# Designing a nanobody against a UPF0033 domain

The surface this nanobody covers on its target, a UPF0033 domain-containing protein, consists mainly of a helix and the exposed edge of a neighboring strand. Structures and effects on binding are all predictions from modelled interfaces, not measurements.

Target: MTGLKCPLPALKTRKALQSLRPGQRLEVCCTDPLAVIDIPNLIRETGDQVEIVERSEHRILFLIEKTMSGTQ

Starting nanobody: QVKLEESGGGSVQTGGSLRLTCAASGRTFDLATMGWFRQAPGKEREFVSGIDYDGSIRGYADSVKGRFTISRDNAKNTVDLQMNSLKPEDTAIYYCAAGRPALGGFREEDYDYWGQGTQVTVSS

In silico complex, binder last:
């Protein structure tokens, strides 16, 4: 059981994803460079889709789409 | 305890743009998850867009993707919805909503405070 205090962006993203229906989208803006690892790993776990649409020295912008993974 | 007032609604032609603003008054705006919902005649109220307390997470319904952009200004206690490339199907009453701090998602049940709504009408 991983009750991480750590990356707040991943916890917030998971909560937002749980509130979405298939086809709905999130834009997630992160300033923590570790987000390039944490967010894609989270989305792989949930079975949704993720794309990095902006990456700069100061931030990373993810586009996430909720899919109909596994439960229809 | 939180009062929400929408503005910016009105009538436009297909392809037009409108910018809705929700002004919040009360004590907890800067921690709230904010959202926009809409209800067309004869339909259930549906999610349009949402934004978390610092703006790092923004959600959009499939029907508005790429056309609508949500933003917030916590110094002014406002949330805006920029609506571009409007279609007749976007005609509805648009409601601003504010949810519980910290752990809210974008589901209708997560919002405790609602505005009175502003009419958006998109004609052919």
């Amino acid at each position: 059981m991983t009750g991480l205090k750590c990356p707040l962006p991943a916890l917030k993203t998971r909560k937002a994803l749980q509130s979405l229906r298939p086809g709905q989208r999130l834009e997630v803006c992160c300033t923590d460079p570790l987000a390039v690892i944490d967010i894609p790993n989270l989305i792989r776990e949930t079975g949704d889709q993720v794309e990095i649409v902006e990456r700069s020295e100061h931030r990373i912008l993810f586009l996430i789409e909720k899919t109909m993974s596994g439960t229809q | 305890q939180v009062k929400l007032e929408e503005s910016g609604g009105g009538s436009v032609q297909t392809g037009g743009s409108l910018r809705l603003t929700c002004a919040a008054s009360g004590r907890t705006f800067d921690l709230a998850t904010m959202g926009w919902f809409r209800q067309a005649p004869g339909k259930e109220r549906e999610f349009v867009s949402g934004i978390d307390y610092d703006g790092s997470i923004r959600g959009y319904a499939d029907s508005v993707k790429g056309r609508f952009t949500i933003s917030r200004d916590n110094a002014k206690n406002t949330v805006d919805l920029q609506m571009n490339s409007l279609k007749p199907e976007d005609t509805a009453i648009y409601y601003c909503a504010a949810g519980r701090p910290a752990l809210g998602g974008f589901r209708e049940e997560d919002y405790d405070y609602w505005g009175q709504g502003t009419q958006v009408t998109v004609s052919s």

Residues are numbered sequentially along each chain, not by an antibody scheme. In the starting model, binder CDR2 pairs backbone to backbone with the target strand and also meets target Lys12, while CDR3 reaches target Ser19 on the helix. Each round mutates the parent, the best nanobody so far.

## Round 1: G104A

Problem: What does adding a methyl group to CDR3 with G104A do?

Solution: The variant ranks higher and becomes the parent. Gly104 has no consistent target contact, whereas alanine grazes the target helix at Lys15 and Ala16. The methyl may fill a little space or stiffen the loop.

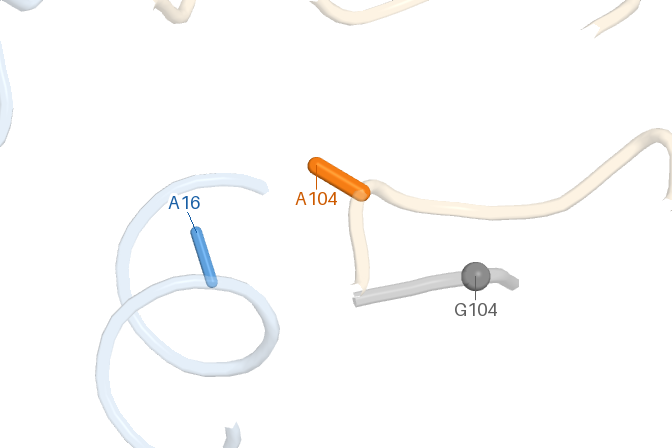
G104A near target Ala16, with the old binder overlaid on the new pose; old side chains are gray, new ones orange and target residues blue. Here and below, any dashes link polar atoms that lie close in one sampled model; the discussion ignores those that don't recur across predictions.

## Round 2: D52N

Problem: How does D52N, an acid-to-amide swap in CDR2, fare?

Solution: It brings a large predicted loss, and the parent stays. Asp52 forms a salt bridge with target Lys12, which neutral asparagine cannot do. The variant has no reliable pose, however, so the cause of the loss is uncertain.

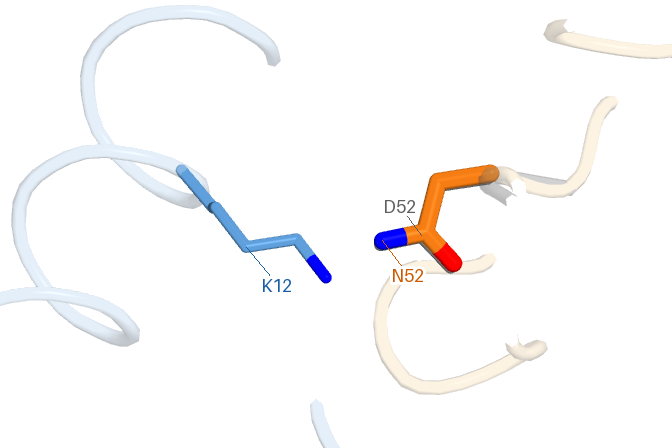
D52N overlaid on the parent's pose, with target Lys12.

## Round 3: R58K/G59A

Problem: What follows from changing neighboring CDR2 residues with R58K/G59A?

Solution: This is a far better predicted binder, and both mutations are carried forward. Lys58 keeps arginine's backbone hydrogen bond to target Glu27. Like glycine, Ala59 brushes target Arg25 and Leu26, but it also reaches Leu20. Binder Phe106 shifts its packing from target Leu26 to Ala16. A snugger fit between helix and strand is plausible, though neither mutation can be credited alone.

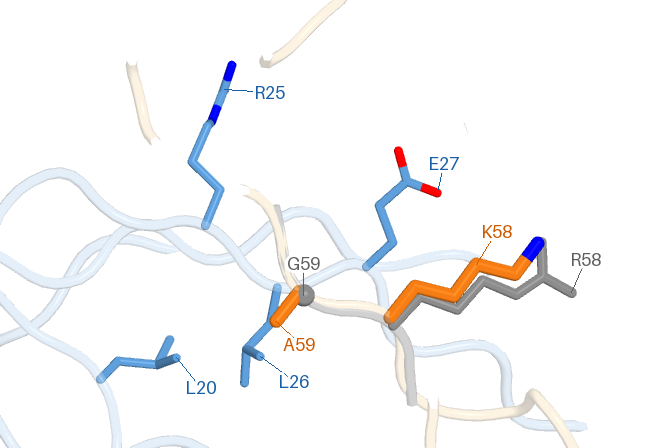
R58K/G59A with target Leu20, Arg25, Leu26 and Glu27.

## Round 4: R107L

Problem: What happens when R107L puts a branched hydrocarbon in CDR3?

Solution: The design ranks lower and is dropped. Arginine and leucine both rest against target Ser19, so the contacts do not explain the difference. A bulky, branched nonpolar group may suit this polar end of the helix poorly.

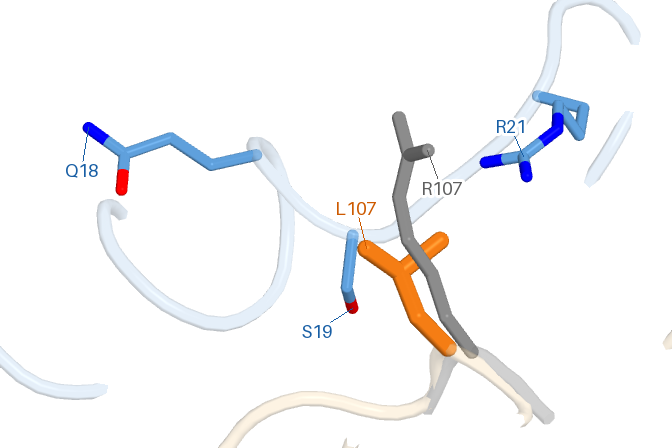
R107L with target Gln18, Ser19 and Arg21.

## Round 5: I57F

Problem: How does an aromatic ring in CDR2, from I57F, compare?

Solution: The result is a predicted loss, so Ile57 stays. Isoleucine packs against target Lys12 and Val28; phenylalanine adds Thr13, Ala16 and Leu26. Yet binder Asp54 loses its salt bridge to Lys12, and binder Phe106 leaves Ala16. The ring seems to make its extra contacts at its neighbors' expense.

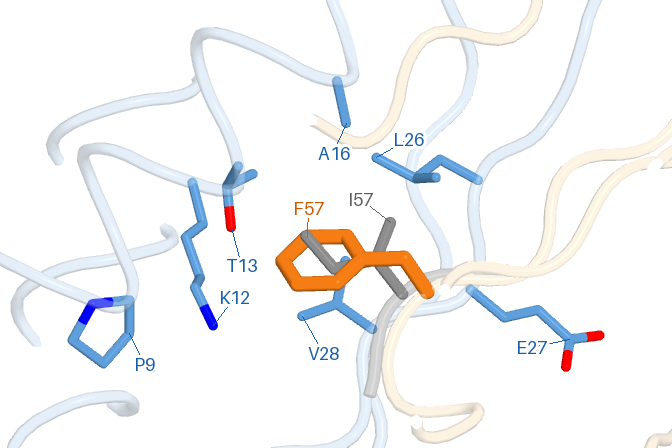
I57F among target Lys12, Thr13, Ala16, Leu26 and Val28.

## Round 6: L103E/G105S

Problem: What comes of making CDR3 more polar with L103E/G105S?

Solution: The ranking is about level, and the parent stands. Position 103 trades leucine's packing on target Lys12 for a salt bridge to Lys15, while Ser105, like glycine, only skims target Ser19. Binder Asp52 gains packing against Lys12, and binder Asp62 loses touch with target Gly23. These changes may offset one another.

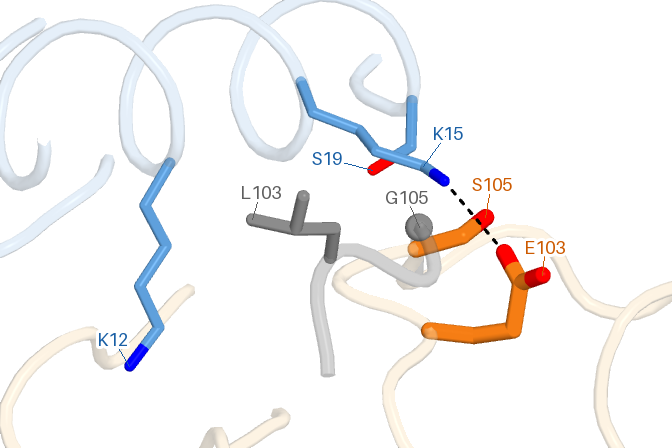
L103E/G105S with target Lys12, Lys15 and Ser19.

## Round 7: L103E/R107L

Problem: Where does the CDR3 combination L103E/R107L land?

Solution: It is a poorer predicted binder and is set aside. Glu103 again leaves target Lys12 to pair with Lys15, binder Ala104 now packs against Lys15, and Leu107 keeps arginine's contact with target Ser19. Since R107L ranks lower by itself, it is the likelier cause.

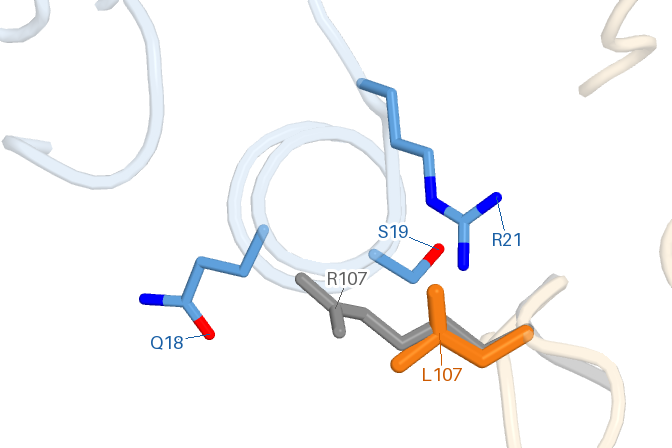
R107L with target Gln18, Ser19 and Arg21.

## Round 8: G105S

Problem: What does G105S do alone in CDR3?

Solution: The predicted binding is essentially unchanged, and Gly105 remains. Either residue makes only glancing contact with target Ser19, so the added hydroxyl apparently finds no useful partner.

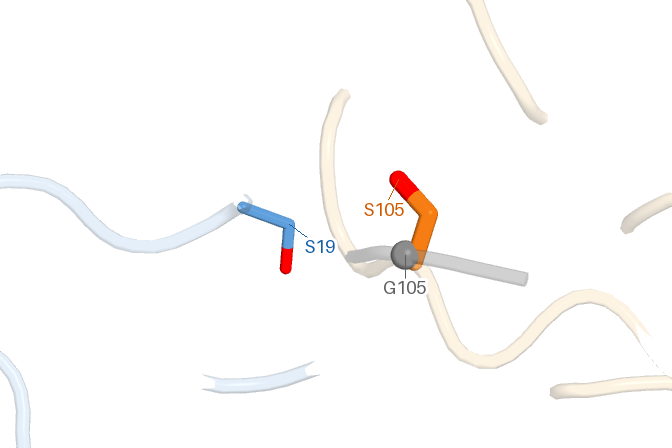
G105S beside target Ser19.

## Round 9: D52Y/L103K

Problem: How does D52Y/L103K, spanning CDR2 and CDR3, perform?

Solution: It ranks about the same and is not adopted. Tyr52 packs against target Lys12 in place of aspartate's salt bridge. Lys103 gives up leucine's contact with Lys12 and finds no lasting substitute, while binder Phe106 regains target Leu26. A negative charge at 52 is therefore dispensable in this combination, perhaps because a ring can lie along lysine's hydrocarbon stem.

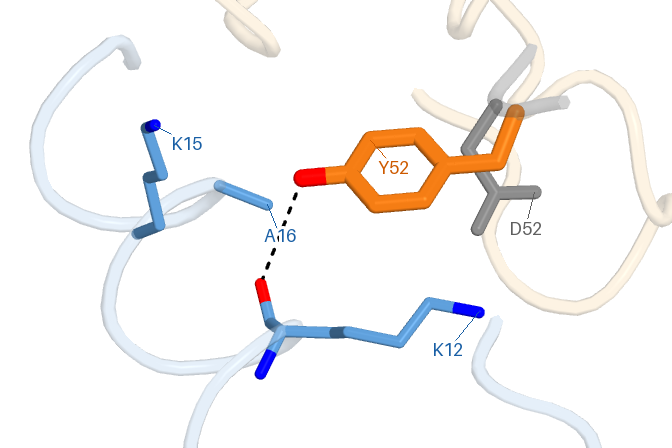
D52Y with target Lys12, Lys15 and Ala16.

## Round 10: L103E

Problem: What is the effect of L103E by itself in CDR3?

Solution: There is no clear predicted gain or loss, so Leu103 stays. Glutamate abandons leucine's packing on target Lys12 and this time makes no stable contact. Both that packing and the salt bridge to target Lys15 seen earlier appear to matter little.

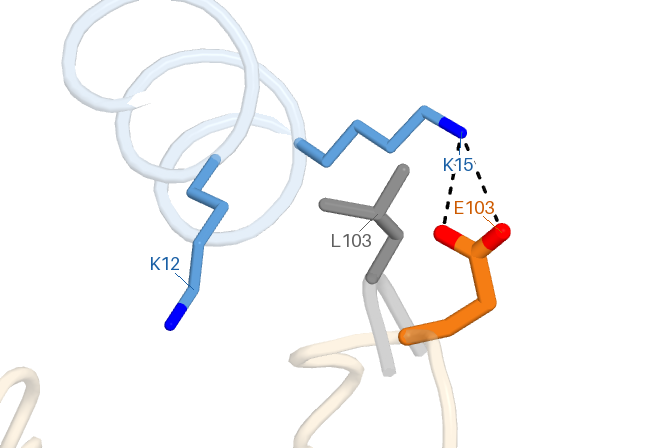
L103E near target Lys12 and Lys15.

## Round 11: S56R/I57Y

Problem: What happens when S56R/I57Y enlarges adjacent CDR2 side chains?

Solution: The variant ranks far lower and is discarded. In the parent, Ser56 hydrogen-bonds to target Lys12 and pairs its backbone with Cys29, while Ile57 lies against Lys12 and Val28. The variant yields no dependable pose. Crowding, or repulsion between arginine and Lys12, is possible, but the mutations cannot be separated.

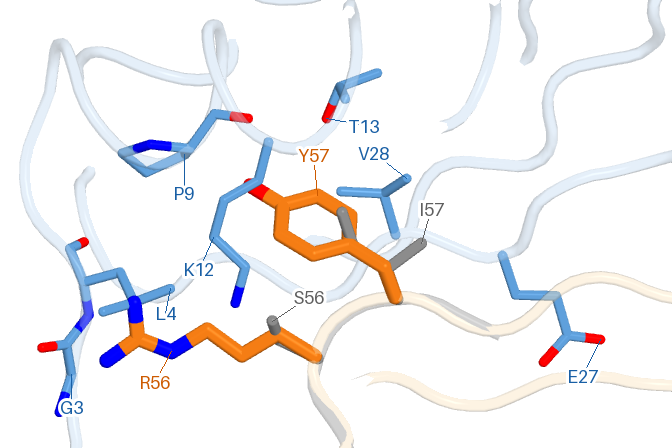
S56R/I57Y overlaid on the parent's pose, with target Leu4, Lys12, Thr13, Glu27 and Val28.

## Round 12: I57Y/L103Y

Problem: How do tyrosines in both CDR2 and CDR3, from I57Y/L103Y, fare?

Solution: The predicted loss is large, and the parent holds. Both original residues pack against target Lys12, with Ile57 also meeting Val28; the variant cannot be placed with confidence. I57Y is shared with the previous round, suggesting that tyrosine fits badly there, although it is never tested alone.

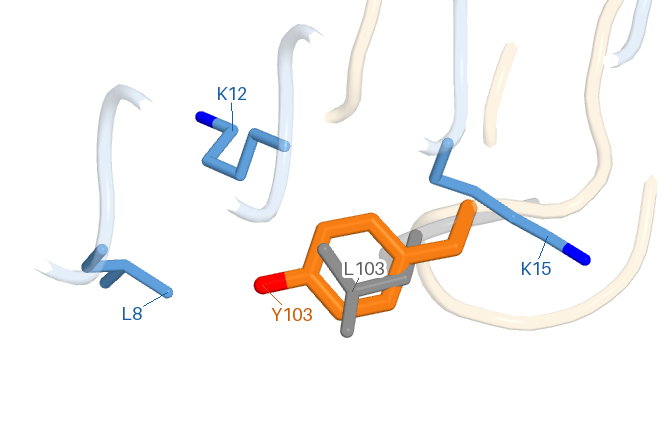
L103Y overlaid on the parent's pose, with target Leu8, Lys12 and Lys15.

## Round 13: E109R

Problem: What does reversing a CDR3 charge with E109R do?

Solution: The design ranks roughly even with the parent, which is kept. Neither glutamate nor arginine stays in contact with the target, which probably explains the indifference to charge.

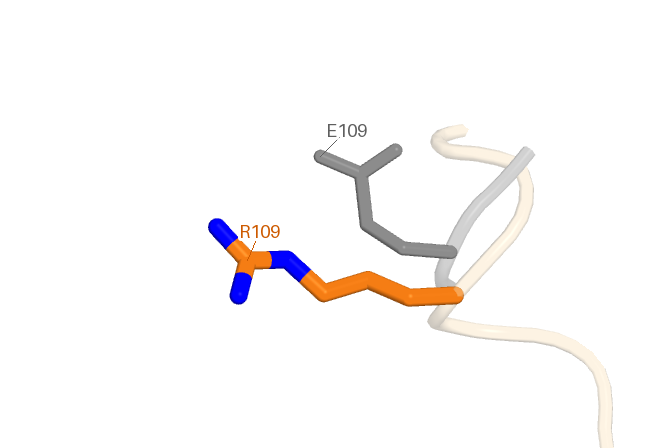
E109R, with no target residue close enough to be drawn.

## Round 14: R107A

Problem: What follows from trimming a CDR3 side chain with R107A?

Solution: Predicted binding holds about steady, and Arg107 is retained. Arginine's packing on target Ser19 dwindles to a light touch with alanine. The loss with leucine thus seems to reflect what leucine adds more than the removal of a charge.

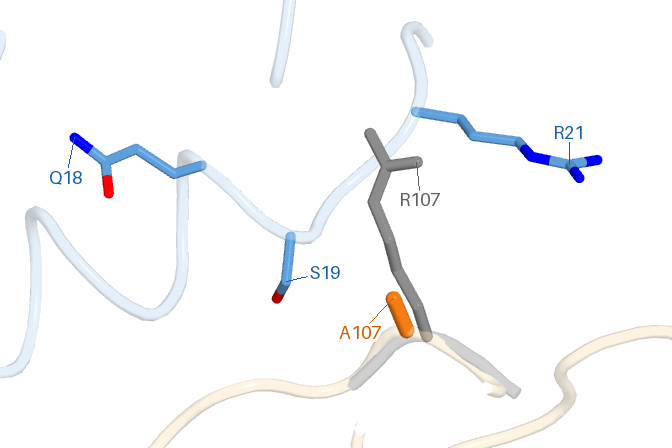
R107A with target Gln18, Ser19 and Arg21.

## Round 15: I57M/R107H

Problem: How does I57M in CDR2 work together with R107H in CDR3?

Solution: The pair ranks lower and is not kept. Met57 preserves isoleucine's contacts with target Lys12 and Val28 and adds Ala16, while His107 still meets target Ser19. Binder Lys65 gains a hydrogen bond to the backbone of target Gly23. These contacts do not account for the loss, and either mutation could be responsible.

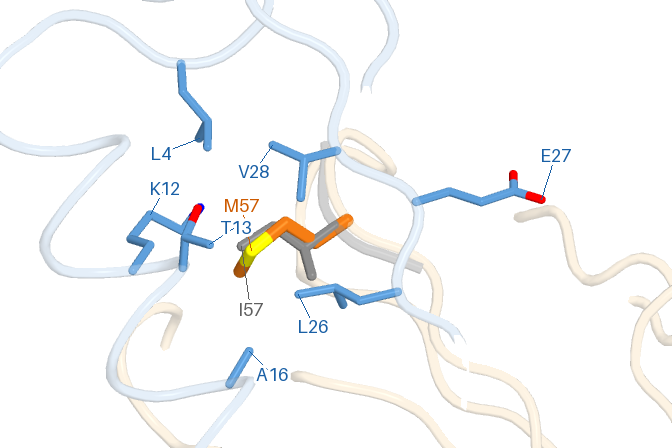
I57M among target Lys12, Ala16, Leu26 and Val28.

## Round 16: Y53D/R107M

Problem: What results from Y53D in CDR2 combined with R107M in CDR3?

Solution: This is a poorer predicted binder, leaving the parent in place. Asp53 replaces tyrosine's packing on target Lys12 with a salt bridge, and Met107 keeps the contact with target Ser19. Another acid may be redundant beside binder Asp52 and Asp54, or methionine may share leucine's drawback; the effects cannot be told apart.

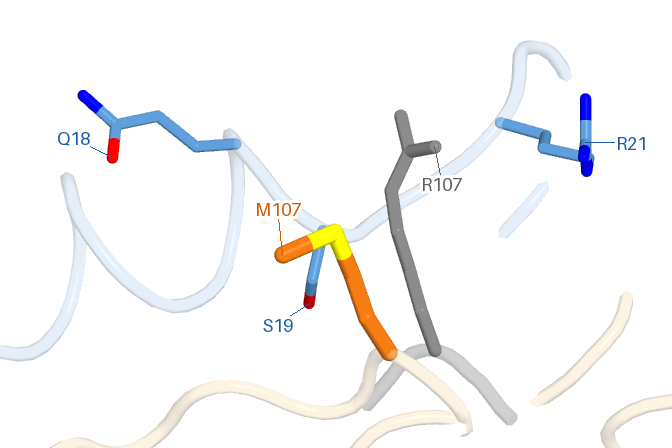
R107M with target Gln18, Ser19 and Arg21.

## What this target wants

The best design is G104A/R58K/G59A, from round 3. It ranks far higher than the start, with a moderately confident predicted interface.

Final nanobody: QVKLEESGGGSVQTGGSLRLTCAASGRTFDLATMGWFRQAPGKEREFVSGIDYDGSIKAYADSVKGRFTISRDNAKNTVDLQMNSLKPEDTAIYYCAAGRPALAGFREEDYDYWGQGTQVTVSS

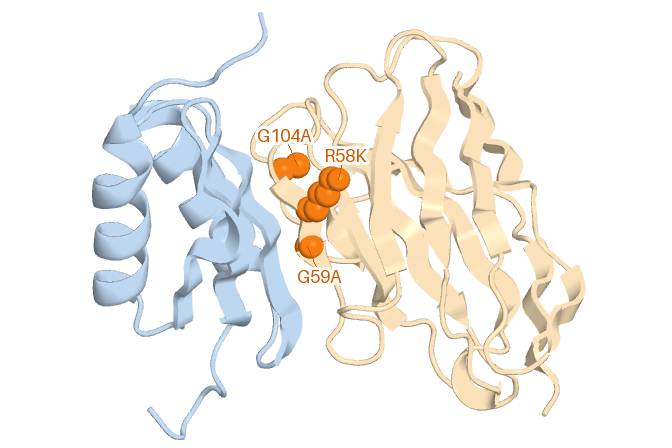
The final complex, with the target pale blue, the binder pale orange and side chains that differ from the start as orange spheres.

The predictions favor a binder that surrounds target Lys12 with complementary side chains: acids at 52 and 54, a small hydrogen-bonding Ser56, and packing from Tyr53 and Ile57. Along the strand, they favor keeping the backbone pairing of binder Ser56, Lys58 and Tyr60 with target Cys29, Glu27 and Arg25, respectively. Binder Phe106 supplies an aromatic contact with target Ala16 and Leu20. The predicted gains come from modest changes: alanine at 104, and lysine at 58 together with alanine at 59.

Binder positions 103, 105 and 109 tolerate the single substitutions tried, and 107 accepts arginine or alanine. The predictions argue against asparagine at 52, leucine at 107 and phenylalanine at 57; methionine and tyrosine at 57 also rank lower, though only in combinations. Extra contacts or salt bridges are not enough in themselves to bring a predicted gain on this surface.